# Designing a minibinder for an ASCH domain-containing protein

How does a small protein grip a surface where greasy and polar groups lie side by side? This site on an ASCH domain-containing protein from an unclassified Sporosarcina mixes leucine, methionine and aromatic rings with histidine, glutamine and charged residues, spread over a helix and nearby loops. Burying nonpolar surface is generally favorable, but covering a polar group takes away its water, a cost that a well-placed hydrogen bond can repay.

The target sequence, which may be one domain of the full protein: MKEAWVLQLKPEIAIKEYEGKVMYLSHREPVDHLTDDLQRATRYKDKQTQIDLFKRHEEFMRDKYGEDPICNFGWTNISKNFDFVEVEVAEVD

The starting design, a helical minibinder of 65 residues: SREEEIEELYRLVAQNISYFKSIDDVVEFIMEMSEMSEEEAREVAKIILRRLREAGYKRFAADFQ

This is the structural model for those sequences.
């Protein structure tokens, strides 16, 4: 098992379809970017590097497009909706 | 590496795909998030948009033809 960082959906963000589940950000899920399968969650090697990248990306998007108005992709504001969690995950290809 | 950089950009583009109205918007985003030239960013944008279409991101695939 290898340590990694994943993004866990904040528990206060209630989504009816996922009630009672712990959900993670996953770019392998093209509809809503959410999975309850930790092995499918997007993995990040370095927390602070990723925080800095998200901040830069959010500043650009907010400056160019304003607030995130599209609910089905509302996850574009990562710091608003997700927490970084350090986990042990299986090494995969 | 370049492949790791493209993967990170792919993830960011996927997250924001609903905001981009054309490939030019994606190119501008890539240039802001990297040190790529317009020519490099356009090639990367084409790669990323193809991958998104193949991965099942259907909402905006037609807008980038």
């Amino acid at each position: 098992m290898k340590e990694a960082w994943v993004l866990q959906l904040k528990p206060e963000i209630a989504i009816k379809e996922y009630e009672g589940k712990v959900m993670y950000l996953s770019h392998r899920e093209p509809v809503d970017h959410l999975t309850d399968d930790l092995q499918r969650a997007t993995r990040y090697k370095d927390k602070q590097t990723q925080i800095d990248l998200f901040k830069r990306h959010e500043e650009f998007m907010r400056d160019k497009y304003g607030e995130d108005p599209i609910c089905n992709f509302g996850w574009t504001n990562i710091s608003k909706n997700f927490d970084f969690v350090e986990v042990e995950v299986a090494e995969v290809d | 590496s370049r492949e790791e950089e493209i993967e990170e950009l792919y993830r960011l583009v996927a997250q924001n795909i609903s905001y981009f109205k054309s490939i030019d918007d994606v190119v501008e985003f890539i240039m802001e998030m990297s040190e790529m030239s317009e020519e490099e960013a356009r090639e990367v944008a084409k790669i990323i948009l193809r991958r998104l279409r193949e991965a099942g991101y259907k909402r905006f695939a037609a807008d980038f033809q």

All structures and binding effects described here are computed, and none has been measured.

At the start, the binder's first helix runs from target Lys45, past His27 and His57, to Met61 and Tyr65. Its second helix lies against target Leu53, Arg56, His57, Phe60 and Lys64, and its fourth reaches target Pro30 and His33. Each step applies mutations chosen by a script to the template, meaning the best design so far. Mutations always refer to binder positions.

## Across the binding face

Step 1, A14Q+N16F+M33T+A55S, is predicted to diminish binding greatly. In the template, binder Asn16 hydrogen-bonds to target His57, and binder Met33 rests against target Leu53, Arg56 and His57. Both alanines are peripheral. Phenylalanine cannot replace that hydrogen bond and threonine lacks methionine's reach, so either could be costly. The variant has no reliably modelled position on the target, however, which leaves the cause open.

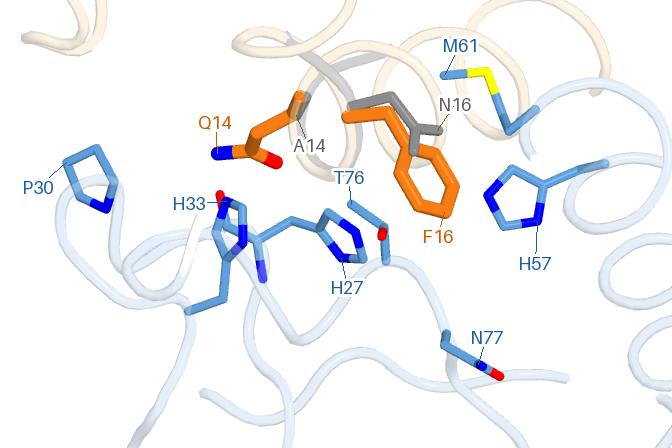
N16F and A14Q overlaid on the template's pose, with old side chains in gray, new ones in orange, and target residues including His27, His33, His57 and Met61 in blue. Throughout, dashed lines are the polar contacts of just the one model drawn; a bond that most other predictions lack is treated as absent in the text.

With E4R+F20L+D25K+G56D in step 2, predicted binding is sharply reduced. Binder Glu4 normally forms a salt bridge with target Lys45, and binder Phe20 lies against target Met61 and Tyr65, while the other mutated residues only graze the target. No dependable pose emerges. Arginine might be repelled by Lys45, and leucine might cover less surface than the ring it replaces.

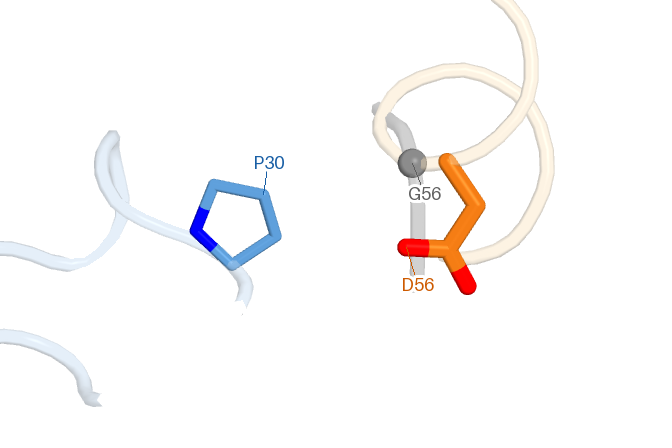
G56D near target Pro30, with the variant laid onto the template's pose.

Step 3 introduces A14L+D25E+E32N+R59E, and predicted binding is greatly reduced. Of the residues replaced, only binder Glu32 makes substantial contact, leaning on target Phe60 and hydrogen-bonding through its backbone to target Arg56. A backbone bond does not require glutamate, and the variant cannot be placed with confidence, so the contacts do not explain so large a loss.

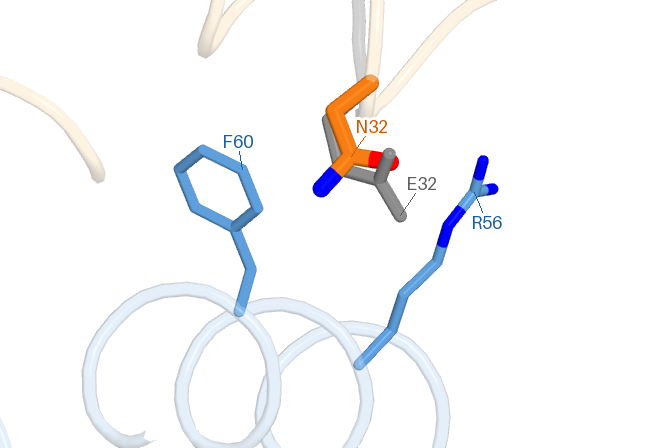
E32N superimposed on the template's pose beside target Arg56 and Phe60.

The mutations of step 4, R11A+Y19R+E32G+F60M, are predicted to diminish binding severely. In the template, binder Arg11 lies along target His27 and Thr42, and binder Tyr19 sits against target Met61 and Tyr65 while hydrogen-bonding to the loop at Glu67 and Asp68. The new arrangement is uncertain. Lost packing may contribute, as may glycine's tendency to loosen a helix.

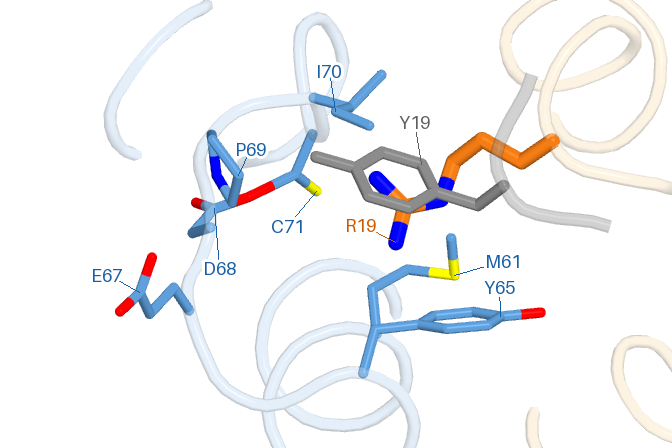
Y19R among target Met61, Tyr65 and the loop from Glu67 to Cys71.

In step 5, Y19F+E32Y+Y57L+R59P, predicted binding is reduced. The mutations remove the hydroxyl of binder Tyr19 and replace binder Tyr57, which touches target Pro30 and hydrogen-bonds to His33. Proline may also distort the binder's fourth helix, since it has no backbone NH to donate. Without a trustworthy pose, these effects cannot be separated.

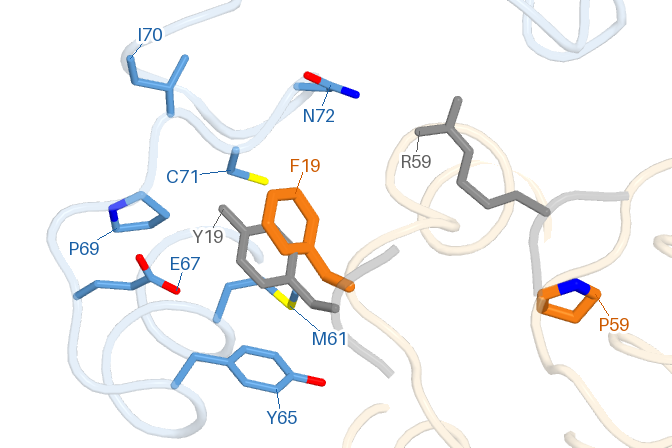
Y19F and R59P with target residues including Met61, Tyr65, Pro69 and Ile70.

Step 6 makes L12M+N16V+S18M+F29V, which is predicted to diminish binding strongly. Binder Leu12, Asn16 and Phe29 all meet target His57 in the template. Valine offers neither the polar group of asparagine nor the broad face of phenylalanine, so that histidine may be left poorly matched. This inference rests on the old contacts, as the variant's placement is unresolved.

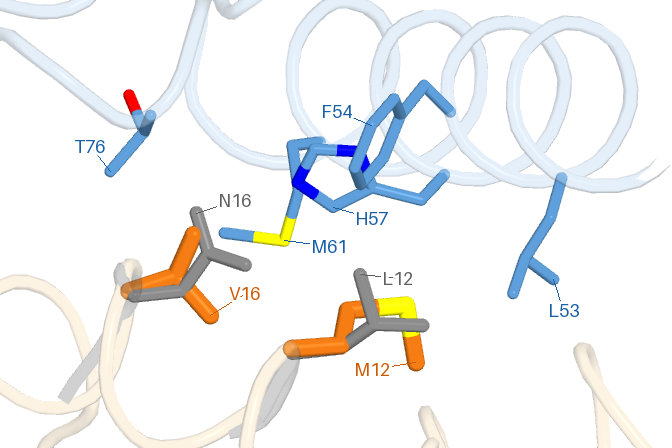
N16V and L12M laid onto the template's pose near target Leu53, Phe54, His57 and Met61.

For R11L+S18I+E32Y+M33Y, step 7, predicted binding is much reduced. Binder Glu32 and Met33 face the target helix around Arg56 and Phe60, and adjacent tyrosines might crowd that junction, though there is no reliable pose to confirm it. The starting design is still the template. Because every step so far has bundled its mutations, none of them is ruled out individually.

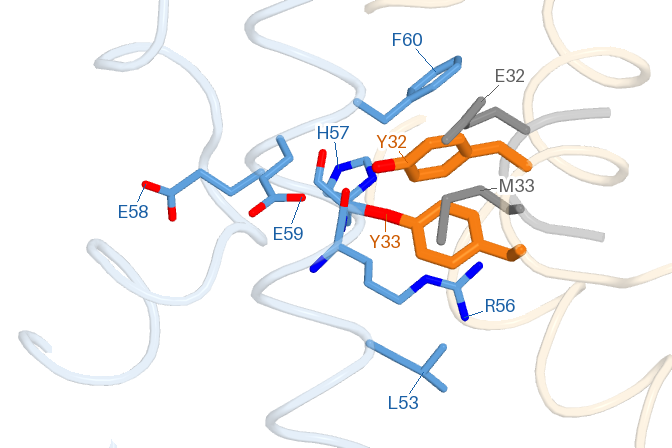
M33Y and E32Y facing target Leu53, Arg56, His57 and Phe60.

## Along the binder's first helix

Step 8 is the single mutation R11K, and it is predicted to diminish binding. Binder Lys11 still lies against target His27 and Thr42, but it trades a backbone hydrogen bond to His27 for a bond to the backbone of target Arg43. Elsewhere, binder Gln15 loses its bond to target His27 and binder Tyr57 its bond to target His33, while some new contacts appear. Charge is conserved, so the cost may come from this rearrangement.

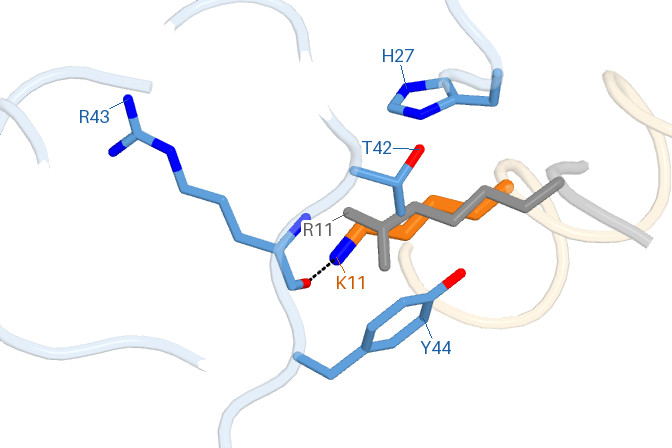
R11K beside target His27, Thr42, Arg43 and Tyr44.

Step 9, E8D, is predicted to boost binding. Binder Glu8 only brushes target Gln50 and Leu53, whereas Asp8 hydrogen-bonds to Gln50 and settles against Leu53. Aspartate carries the same charge on a side chain one carbon shorter, which seems to put the carboxylate at a more useful distance from the glutamine. E8D joins the template.

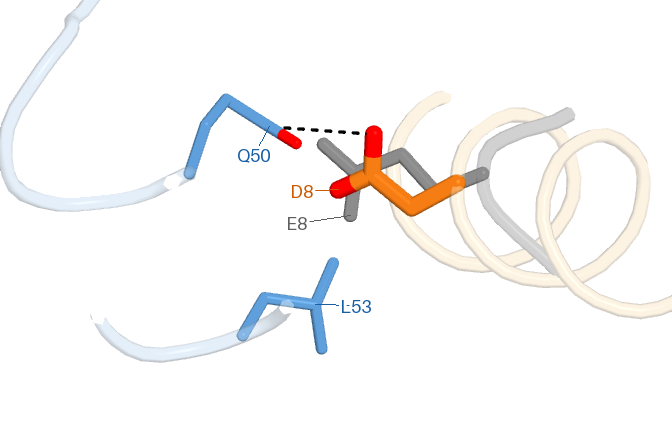
E8D next to target Gln50 and Leu53.

With R11Q+L12H+Q15I+R53K in step 10, predicted binding is improved. Binder His12 keeps the leucine's packing against target Leu53, Phe54 and His57 and adds hydrogen bonds to Gln50 and His57. Binder Ile15 gives up the glutamine's hydrogen bond to target His27, but nestles among His27, His33, Phe54 and His57, with its backbone bonding to His33. Binder Gln11 keeps the arginine's packing without its hydrogen bonds, and binder position 53 makes no lasting contact before or after.

In effect, polar and nonpolar character swap places across one helical turn. Plausibly, position 12 has hydrogen-bond partners within reach while position 15 is better used to fill the space between rings. No single mutation can take the credit, and all four are carried forward.

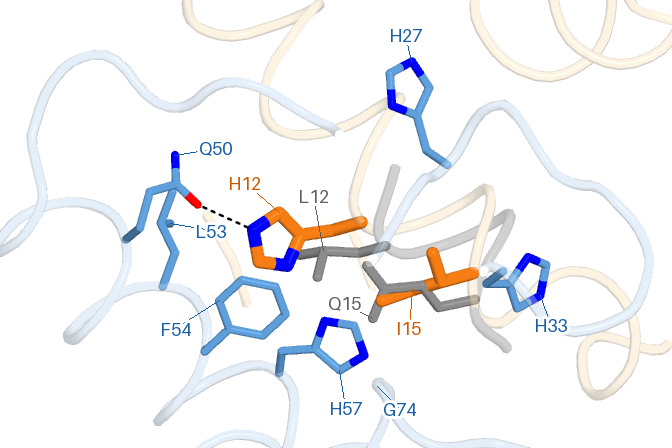
Q15I and L12H with target His27, His33, Gln50, Leu53, Phe54 and His57.

Step 11 brings N16S, and predicted binding is improved. Like the asparagine, binder Ser16 hydrogen-bonds to target His57 and touches Met61, but it no longer presses against the histidine. Nearby, binder Asp25 gains contact with target Lys64, and binder Phe29 loses contact with target Met61. A smaller side chain may supply the bond with less crowding, although the contacts alone do not establish this. The template now includes Ser16.

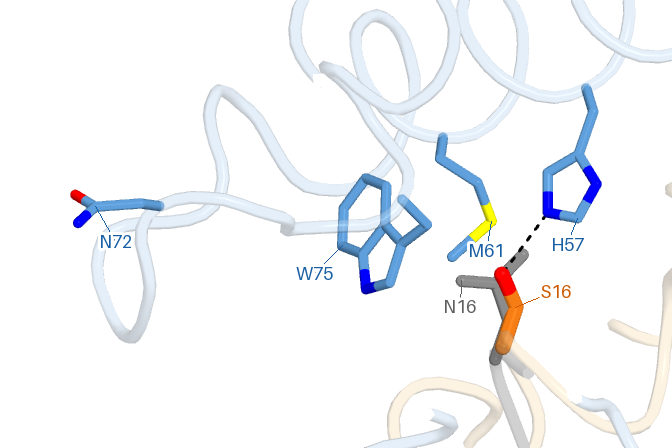
N16S near target His57, Met61, Asn72 and Trp75.

In step 12, H12T is predicted to diminish binding. Binder Thr12 reaches only target Leu53, giving up the hydrogen bonds to Gln50 and His57 and the packing against Phe54 and His57. Binder Asp8 also loses its hold on target Gln50 and Leu53. Polarity alone appears insufficient here, as the short, branched threonine cannot span the distance that the histidine ring does. The template keeps His12.

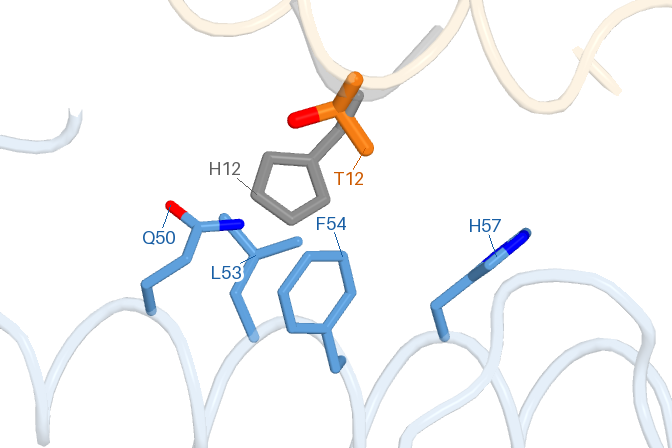
H12T facing target Gln50, Leu53, Phe54 and His57.

## The patch around target Met61 and Tyr65

Step 13, Y19F, leaves predicted binding essentially unchanged. Binder Phe19 stays against target Met61 and Tyr65, but lacks the tyrosine's hydrogen bond to target Asp68 and its contact with Trp75. The ring therefore seems to matter more than the hydroxyl, perhaps because water serves Asp68 equally well. Tyr19 remains in the template.

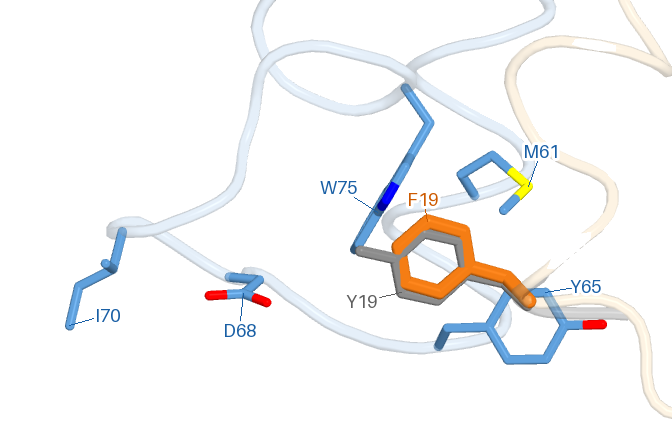
Y19F with target Met61, Tyr65, Asp68, Ile70 and Trp75.

Step 14 combines Y19F+E32A+A61V+F64M and is predicted to boost binding. This time binder Phe19 also reaches target Cys71 and Asn72, and its backbone hydrogen-bonds to target Tyr65. Binder Ala32 still touches target Phe60, although the backbone bond to Arg56 is gone, and binder Tyr57 regains its packing and hydrogen bond with target His33. Binder positions 61 and 64 have no consistent target contact in either version.

Since Y19F alone is neutral, the gain presumably needs at least one of its companions. Alanine's preference for helices is one possible contribution. All four mutations enter the template.

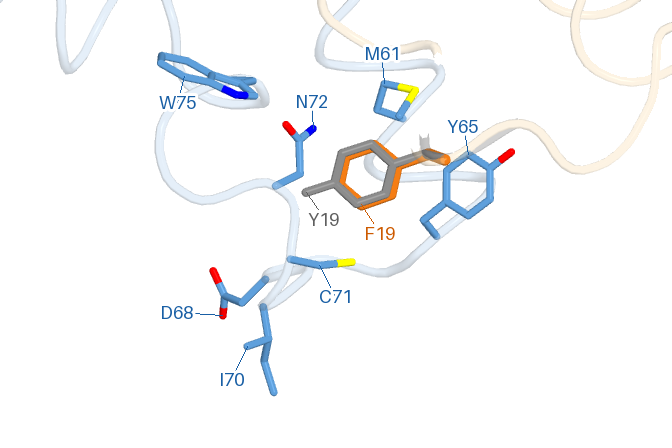
Y19F among target residues including Met61, Tyr65, Cys71 and Asn72.

## Target His57 and its surroundings

Under I15S+F20W+E28D+G56Y, step 15, predicted binding is greatly reduced. Serine probably cannot fill the space that binder Ile15 occupies among target His27, His33, Phe54 and His57. Shortening binder Glu28 may also strain its salt bridge to target Lys64, and tryptophan may be too bulky in place of binder Phe20. The modelled complex is too uncertain to distinguish these possibilities.

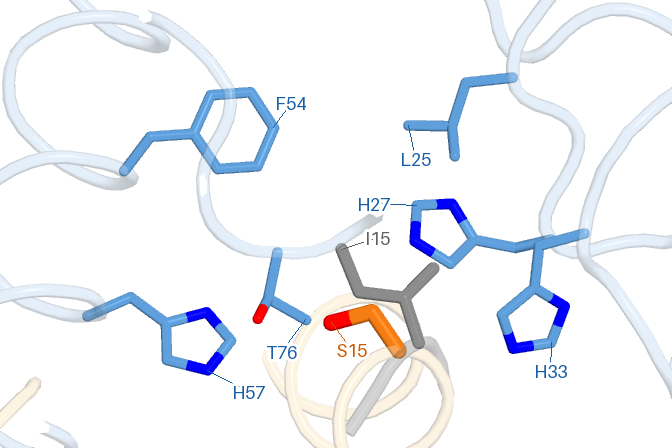
I15S with target residues including His27, His33, Phe54 and His57.

Step 16, Q11R+H12F+S16D+A55L, is predicted to diminish binding sharply. Binder Phe12 retains packing against target Leu53, Phe54 and His57, but cannot form the histidine's hydrogen bonds, and binder Asp8 loses contact with target Gln50 and Leu53. Binder Asp16 still bonds to target His57, yet brings a charge up against nonpolar Met61. Binder Leu55 only skims the target.

Binder Arg11 even adds a salt bridge to target Asp93 and a bond to the backbone of Arg43, so new polar contacts are no guarantee of a better design. The lost bonds around position 12 and the charge at position 16 are plausible costs, though neither is tested alone.

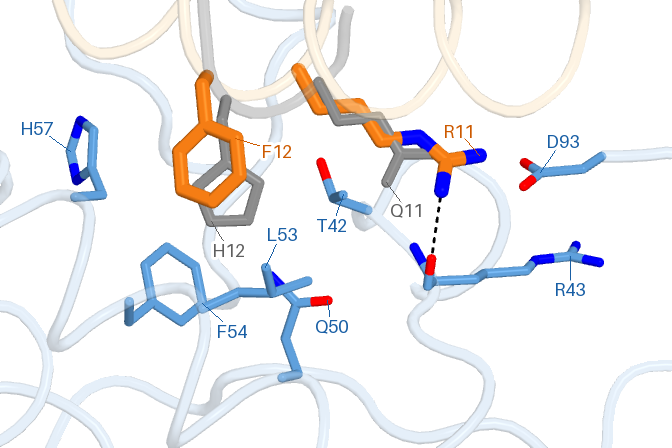
H12F and Q11R with target residues including Arg43, Gln50, Phe54, His57 and Asp93.

After F19H in step 17, predicted binding is about the same. Binder His19 preserves the packing against target Met61 and Tyr65 and the backbone bond to Tyr65, while touching Trp75 in place of Cys71 and Asn72. Together with step 13, this suggests that several kinds of flat ring suit the patch. The template retains Phe19.

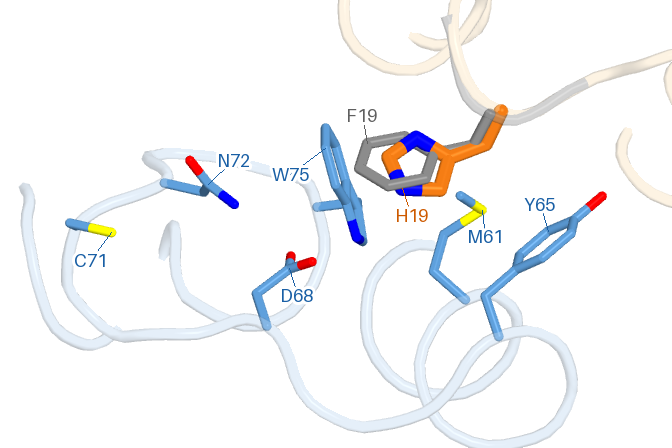
F19H beside target Met61, Tyr65, Cys71, Asn72 and Trp75.

Step 18 makes F29K, and predicted binding is reduced. Binder Phe29 lies against target His57 and Phe60. The lysine keeps the Phe60 contact and hydrogen-bonds to His57, but binder His12 and Ser16 both lose their bonds to that histidine. Lysine may thus disrupt an already satisfied network while removing its aromatic cover, and a new salt bridge from binder Glu35 to target Arg56 does not compensate. Phe29 stays.

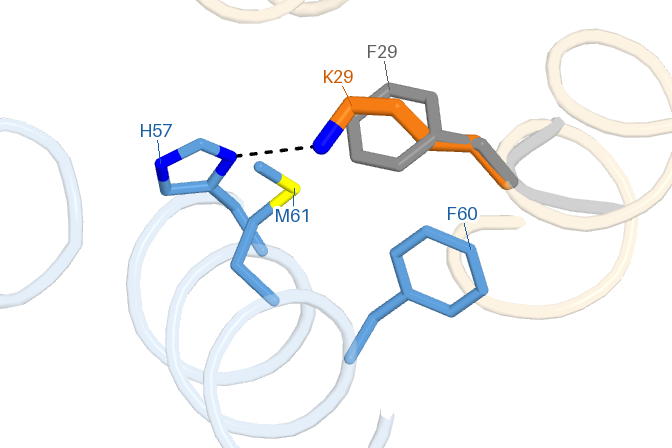
F29K facing target His57, Phe60 and Met61.

## The interface as a whole

The best design overall is the template from step 14, carrying E8D+R11Q+L12H+Q15I+N16S+Y19F+E32A+R53K+A61V+F64M. Its predicted binding is greatly improved over the start, and its interface is modelled with confidence.

The final sequence: SREEEIEDLYQHVAISISFFKSIDDVVEFIMAMSEMSEEEAREVAKIILRRLKEAGYKRFVADMQ

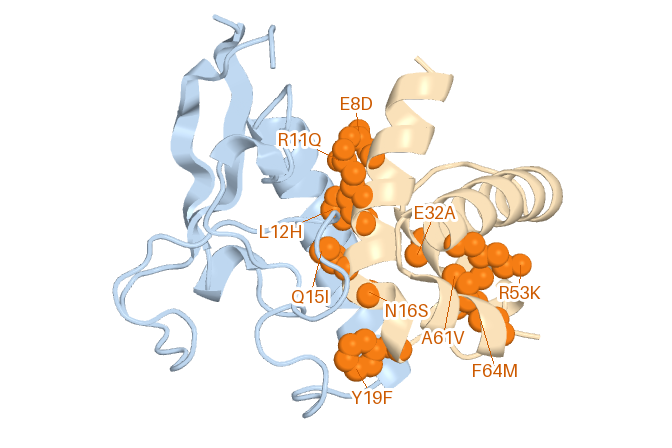
The whole final complex, with the target in pale blue, the binder in pale orange, and side chains that differ from the start as orange spheres.

The predictions favor a binder that gives target His57 both hydrogen-bond partners and nonpolar cover. On the binder, that means a histidine at position 12 to span target Gln50 and His57, a small neutral hydrogen-bonding residue such as serine at 16, and hydrophobic side chains such as Ile15, Phe29 and Met33 around them. Single mutations support the choices at 12, 16 and 29, while the evidence at 15 and 33 comes from contacts and combined mutations.

Around this center, the predictions prefer aspartate to glutamate at binder position 8, facing target Gln50. Binder position 19 accepts tyrosine, phenylalanine or histidine against target Met61 and Tyr65, alongside binder Phe20. Glutamine at binder position 11 and alanine at 32 suffice in the best design. It also retains the salt bridges from binder Glu4 to target Lys45 and from binder Glu28 to target Lys64, and binder Tyr57 against target Pro30 and His33, although none of these is tested alone.

The predictions argue against lysine in place of arginine at binder position 11, a short side chain such as threonine at 12, and lysine in place of the ring at 29. More tentatively, they discourage a small polar residue at 15, a charged or nonpolar one at 16, and any new contact that comes at the expense of the hydrogen bonds to target Gln50 and His57.